The target was the DNA alkylation repair enzyme from Rubripirellula obstinata.

Target sequence: MLILVGQYERAAKPKNPHREFECREIVEFYLANLDAVNNWDIVDSTAPKILGAWLVEKYDERDVLDRLAASDVLWERRVAVLATFSLIKNDEFEEIIELSERLMDDGHDLMNKAIGWMLREMGNRDQSQLEKFLKKHAKTMPRTMLRYSIEKLSREERTKWMNH

Starting minibinder sequence: GEEEMKEEFEELFEELLEKVKDKKNENAARFVRQMAKIERQFLEDFEEAEGDEEEMEAVLAYYMPLMRDYFVIFRKREAKEEREERARQ

All structures and binding effects described here were computed, not measured.

## Mutant 1: E55D/K76E

E55D/K76E replaced two residues in binder helix 3: Glu55, which rested against target Lys15, and Lys76, which grazed target Tyr59. What happened to predicted binding was that it went down, so the starting sequence remained the working design. The mutant could not be placed reliably on the target. Aspartate may have been too short at position 55, and Glu76 may have been repelled by the acidic residues near Tyr59.

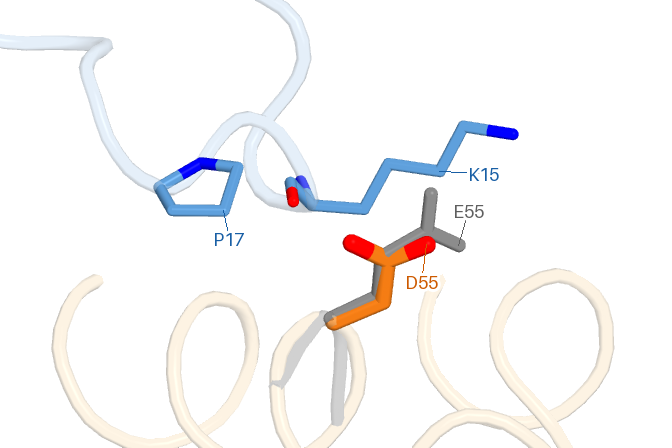
E55D overlaid on the working design's pose, with the old side chain in gray, the new one in orange, and target Lys15 and Pro17 in blue. Throughout, dashed lines are the polar contacts of just the one model drawn; the description keeps to bonds found in a majority of the models.

## Mutant 2: A49R/Y63W

Binder Ala49, in helix 2, lightly touched target Lys15, while Tyr63, in helix 3, lay against target Pro14. Under A49R/Y63W, predicted affinity for the target went down. No dependable complex emerged, but arginine beside a lysine could bring repulsion, and tryptophan may have needed more room than Pro14 allowed.

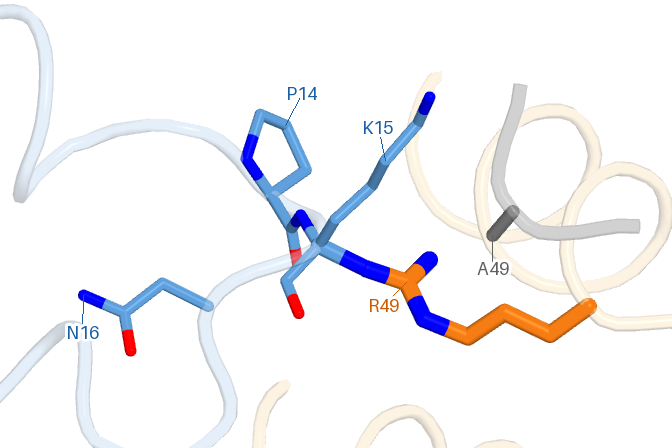
A49R with target Pro14, Lys15 and Asn16.

## Mutant 3: R33Y/A49W

R33Y/A49W put aromatic rings at binder Arg33 and Ala49, which brushed target Asp91 and Lys15, respectively. Under these replacements, modelled binding was worse. The new contacts were uncertain. Losing a positive charge near Asp91 or crowding Lys15 could each have contributed.

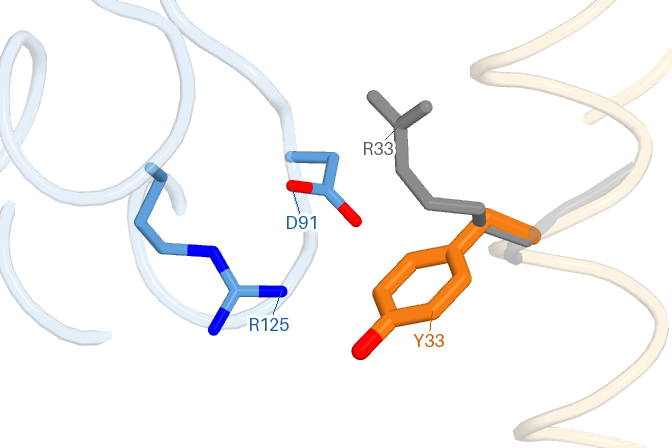
R33Y overlaid on the working design's pose, with target Asp91 and Arg125.

## Mutant 4: A58P/L66N

In binder helix 3, Ala58 sat against target Lys15, and Leu66 just reached target Val56. The A58P/L66N mutant was set against the working design, and its predicted binding was found to be inferior. It had no well-defined bound position. Proline lacks the backbone hydrogen that helices use for hydrogen bonding, so it may have distorted helix 3, while Asn66 gave up hydrophobic surface.

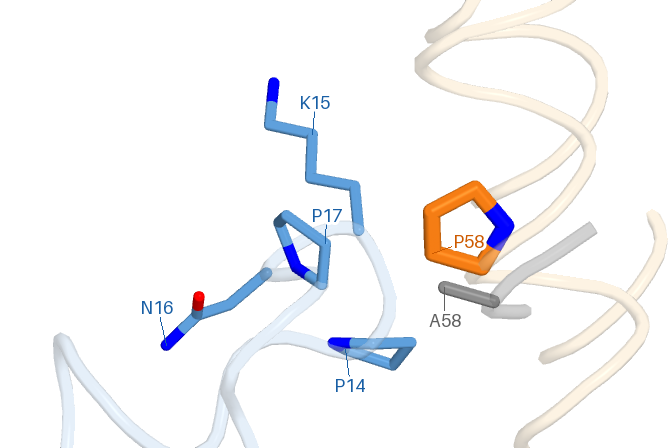
A58P with the target loop from Pro14 to Pro17.

## Mutant 5: R30F/E55D

Binder Arg30, in helix 2, lay across target Asp91 and Phe93, and binder Glu55 met target Lys15. Summary for R30F/E55D: a predicted setback. No reliable contacts could be assigned. Phenylalanine might suit Phe93, but it probably forfeited attraction to Asp91, and the shorter side chain at position 55 may have added to the cost.

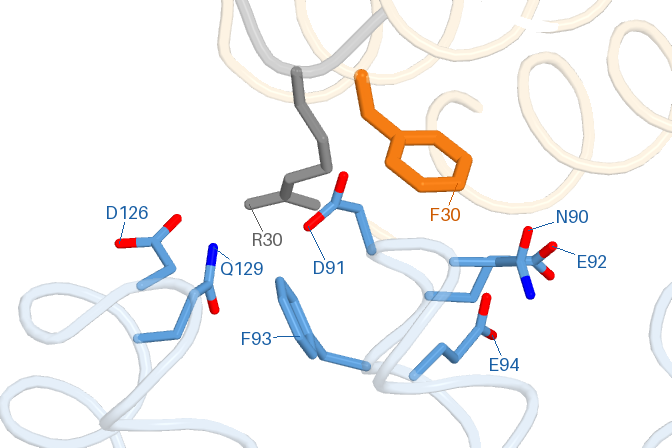
R30F with target residues including Asp91, Phe93 and Asp126.

## Mutant 6: Q34S/Y70W

Binder Gln34, in helix 2, hydrogen-bonded to the backbone of target Asn90 and touched Asp91. Binder Tyr70, in helix 3, also bonded to Asn90 and leaned on target Glu92. What happened to computed binding with Q34S/Y70W was that it fell. The mutant's placement was uncertain. Serine has less reach and tryptophan lacks tyrosine's hydroxyl, so both hydrogen bonds were plausibly at risk.

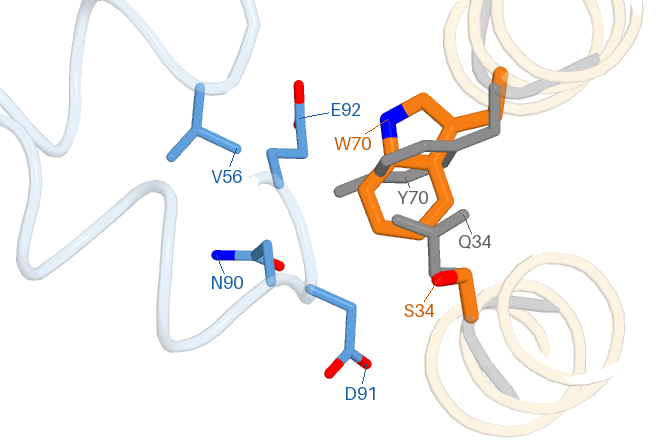
Y70W and Q34S overlaid on the working design's pose, with target Val56, Asn90, Asp91 and Glu92.

## Mutant 7: E48Q/Y70L

Binder Glu48, in helix 2, formed a salt bridge with target Lys15, while binder Tyr70 engaged target Asn90 and Glu92. Under E48Q/Y70L, expected affinity went down. The complex was poorly defined, perhaps because glutamine could not keep the charge pairing and leucine could not keep the hydrogen bond.

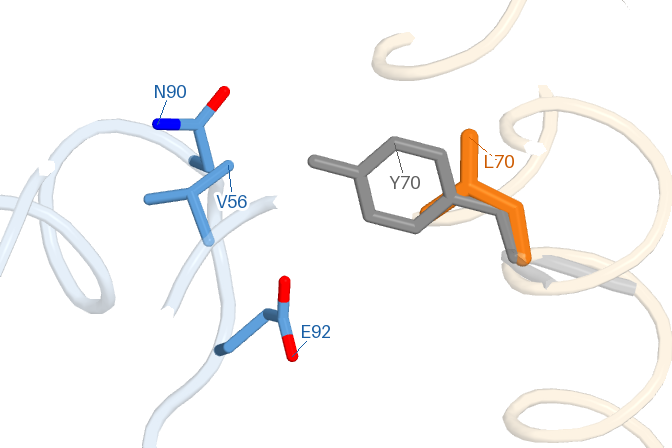
Y70L overlaid on the working design's pose, with target Val56, Asn90 and Glu92.

## Mutant 8: L43A/D69N

Binder Leu43, in helix 2, had no consistent contact with the target, and Asp69, in helix 3, grazed target Glu57. Under L43A/D69N, predicted binding was better, and this mutant became the working design.

Asn69 hydrogen-bonded to the backbone of Glu57, whereas Ala43 still made no lasting contact. Turning an acid into an amide likely eased repulsion and supplied a hydrogen-bond donor of almost the same size. Since the replacements came together, an indirect contribution from Ala43 could not be excluded.

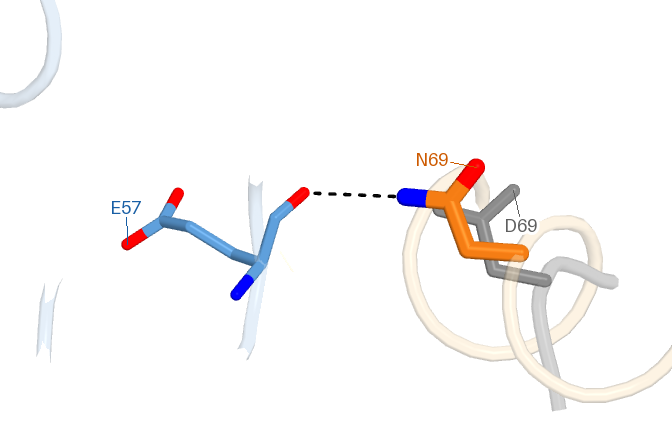
D69N with target Glu57.

## Mutant 9: R30F/A58D

In the new working design, binder Arg30 rested on target Asp91 and binder Ala58 on target Lys15. When R30F/A58D was compared with it, the mutant's modelled binding proved far inferior. No trustworthy bound structure was obtained. Arginine's charge was again lost, and aspartate, although opposite in charge to Lys15, may have fitted poorly or weakened the helix.

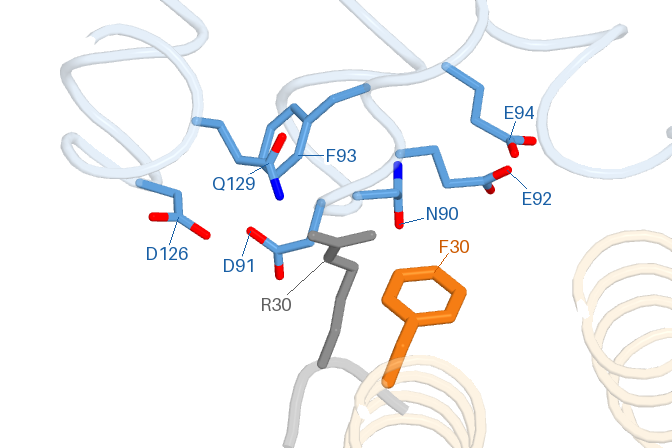
R30F with target Asn90 through Glu94, Asp126 and Gln129.

## Mutant 10: A58Y/R77D

Binder Ala58 touched target Lys15, and Arg77, farther along helix 3, formed a salt bridge with target Glu94. Summary for A58Y/R77D: a large predicted setback. The mutant could not be positioned with confidence. Reversing the charge probably turned attraction to Glu94 into repulsion, and tyrosine may have crowded the Lys15 loop.

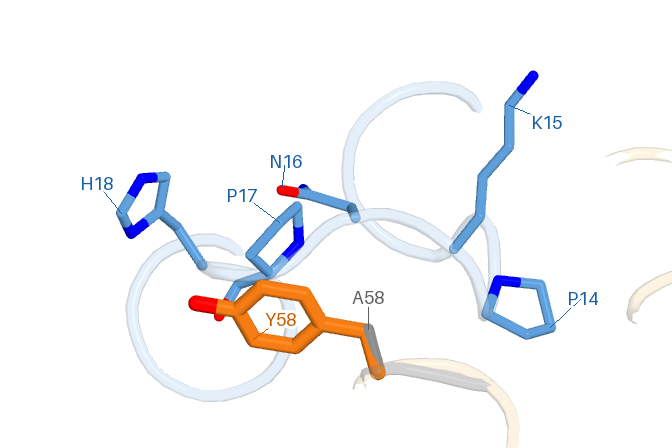
A58Y overlaid on the working design's pose, with target Pro14 through His18.

## Mutant 11: R30D/A49E

R30D/A49E introduced acids at binder Arg30, which contacted target Asp91, and binder Ala49, which skimmed target Lys15. What happened to predicted binding was that it dropped sharply. New contacts could not be established, but Asp30 would likely repel Asp91. Any attraction between Glu49 and Lys15 was apparently too little to compensate.

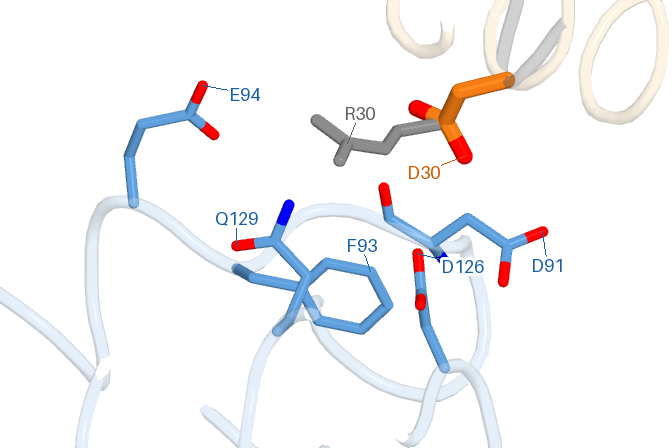
R30D overlaid on the working design's pose, with target residues including Asp91, Phe93 and Asp126.

## Mutant 12: R30Y/K76Y

Binder Arg30 met target Asp91, while binder Lys76 lay along target Tyr59 and hydrogen-bonded to it. Under R30Y/K76Y, computed affinity went down steeply. No reliable binding arrangement was found. Removing two positive charges probably made the binder a poorer match for this acidic surface, and rigid rings may have fitted less easily than flexible chains.

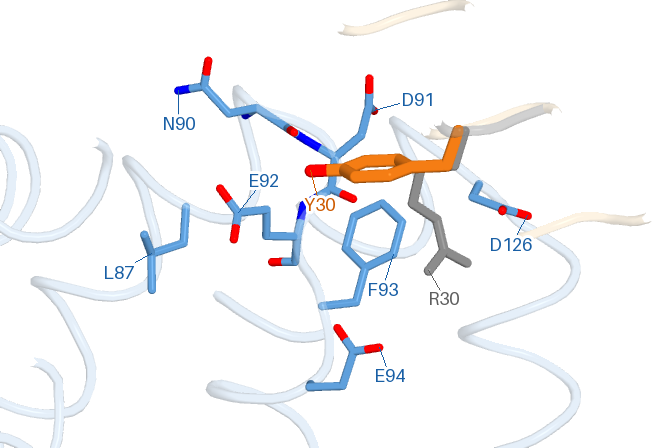
R30Y overlaid on the working design's pose, with target residues including Asp91, Glu92 and Phe93.

## Mutant 13: P65S/V72L

Neither Pro65 nor Val72, both in binder helix 3, touched the target consistently. Under P65S/V72L, modelled binding was better, and both replacements joined the working design.

Leu72 now reached target Tyr59, while Ser65 made no stable contact. Elsewhere, binder Ala49 settled against target Lys15, and binder Asn69 gained a hydrogen bond to the backbone of target Val56 and closer contact with Glu57. The longer hydrophobic side chain plausibly suited the tyrosine ring, and removing proline may have let the helix sit better. Their separate effects remained unknown.

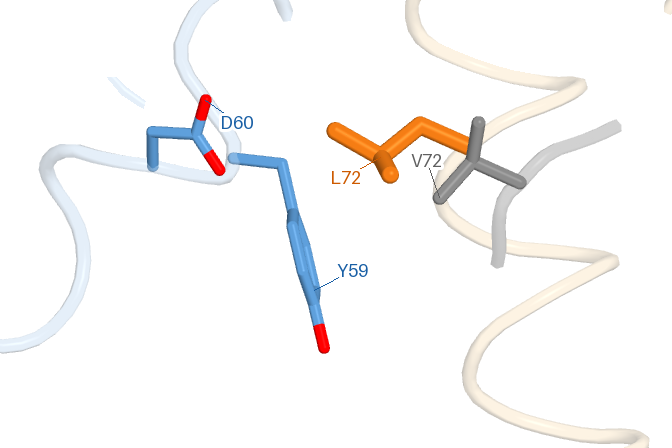
V72L with target Tyr59 and Asp60.

## Mutant 14: E55N/R77Q

Binder Glu55 rested against target Lys15, and binder Arg77 now formed salt bridges with target Glu92 and Glu94. The E55N/R77Q mutant was set against the working design, and its predicted binding was found to be inferior. Asn55 kept the Lys15 contact, but Gln77 only brushed Glu94. The lost salt bridges were a likely cause, though neutralizing position 55 may also have mattered.

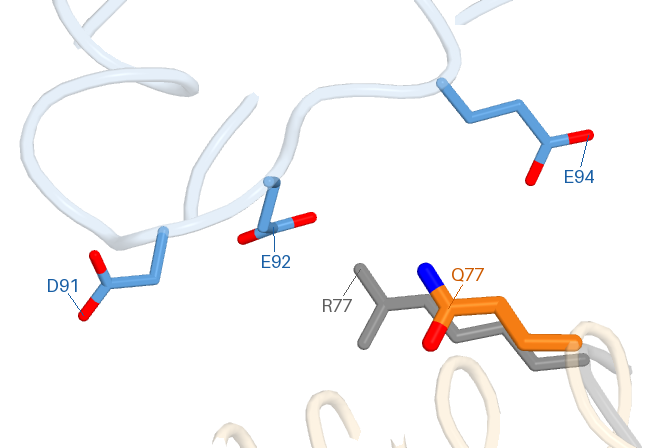
R77Q with target Asp91, Glu92 and Glu94.

## Mutant 15: E55W/A58Y

Binder Glu55 and Ala58, about a helical turn apart, both contacted target Lys15. Summary for E55W/A58Y: a large setback in computed binding. The mutant had no clear position on the target. Two bulky rings may have held the helix away from the loop, with no negative charge left at position 55 to attract Lys15.

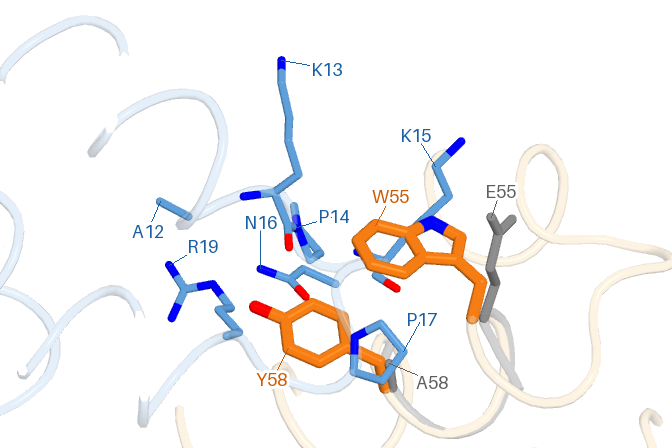
A58Y and E55W overlaid on the working design's pose, with target Ala12 through Pro17 and Arg19.

## Mutant 16: K37A/D45K

In binder helix 2, Lys37 and Asp45 by now made only glancing contact with target Asn90 and Pro14, respectively. What happened to expected binding with K37A/D45K was that it fell sharply. No dependable complex emerged, and the faint original contacts did not explain so large a loss. Longer-range charge effects, such as repulsion between the new Lys45 and target Lys15, were one possibility.

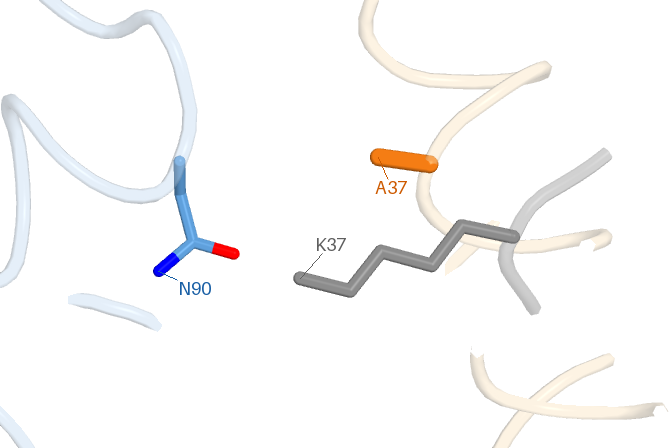
K37A with target Asn90.

## Mutant 17: Q34K/E54I

Binder Gln34 hydrogen-bonded to the backbone of target Asn90, and Glu54, early in binder helix 3, lay against target Pro17. Under Q34K/E54I, predicted affinity went up greatly, and the mutant became the working design.

Lys34 kept the hydrogen bond and also rested against Asn90, while Ile54 retained the Pro17 contact. Binder Ala58 gained contact with Pro17, and binder Tyr63 lost contact with target Pro14. Lysine probably suited the neighbouring target acids Asp91 and Glu92, and isoleucine the nonpolar proline ring, but neither replacement was tested alone.

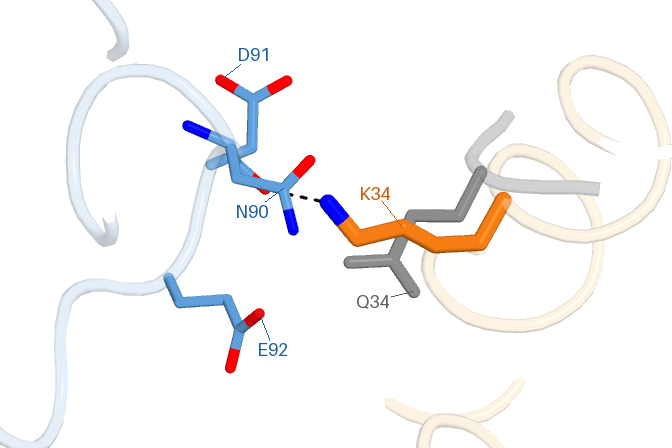
Q34K with target Asn90, Asp91 and Glu92.

## Mutant 18: A58P/R77K

Binder Ala58 sat against target Lys15 and Pro17, while binder Arg77 paired with target Glu92 and Glu94. Under A58P/R77K, modelled binding was far worse.

Pro58 touched target Lys15, Asn16 and Pro17, and binder Glu48 gained contact with Lys15. However, Lys77 only grazed target Asp91 and Glu94, and binder Leu72 lost target Tyr59. Lysine may have been unable to span two acids as arginine's broad guanidinium group did, and proline may have bent the helix.

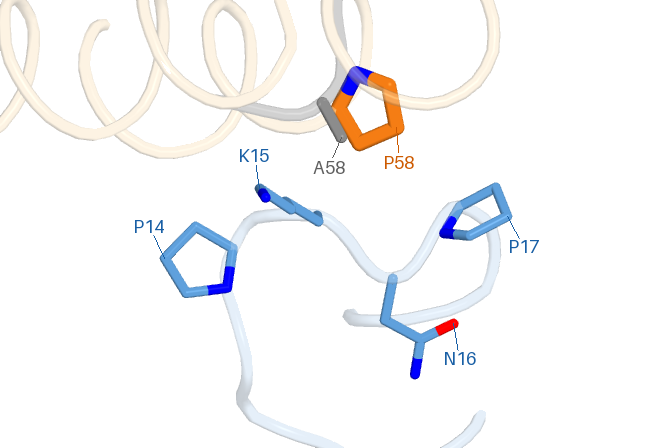
A58P with target Pro14, Lys15, Asn16 and Pro17.

## The resulting design and its lessons

The best design overall was mutant 17, which carried Q34K/L43A/E54I/P65S/D69N/V72L. It was predicted to bind far better than the starting design, and its interface was modelled with confidence.

Final sequence: GEEEMKEEFEELFEELLEKVKDKKNENAARFVRKMAKIERQFAEDFEEAEGDEIEMEAVLAYYMSLMRNYFLIFRKREAKEEREERARQ

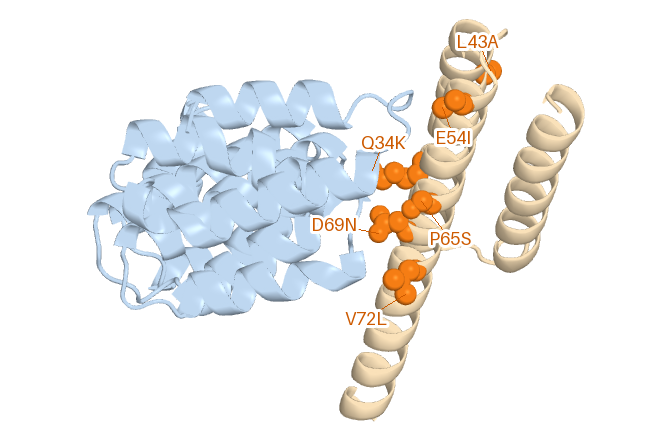
The final complex, with the target in pale blue, the binder in pale orange and the side chains that differ from the start as orange spheres.

All replacements came in pairs, so preferences at single positions were inferences. Facing the target's acidic stretch from Asn90 to Glu98, the predictions favored long, positive side chains and hydrogen-bond donors. Binder Arg30 and Lys34 bonded to the backbones of target Asp91 and Asn90, respectively, and binder Tyr70 also bonded to Asn90. Binder Arg77 paired with target Glu92 and Glu94, and binder Lys80 with target Glu94 and Glu98.

Around target Val56 to Tyr59, the predictions favored a neutral amide at binder position 69, which in the final design bonded to the backbones of both residues. Binder Leu66 rested on target Glu57, while the aliphatic chains of binder Leu72, Ile73 and Lys76 lay against Tyr59.

At the target loop from Pro14 to Pro17, they favored a close, largely nonpolar fit. The binder supplied small alanines at 49 and 58, hydrophobic surface from Ile54, Val59 and Tyr62, and Glu55 beside target Lys15.

The changes to avoid, as far as the predictions showed, were enlarging binder Ala49 or Ala58, putting proline into helix 3, and giving up Glu55 or Tyr70. The predictions also consistently favored keeping arginine at binder positions 30 and 77, since every mutant that replaced either fared worse, even when lysine preserved the charge at 77.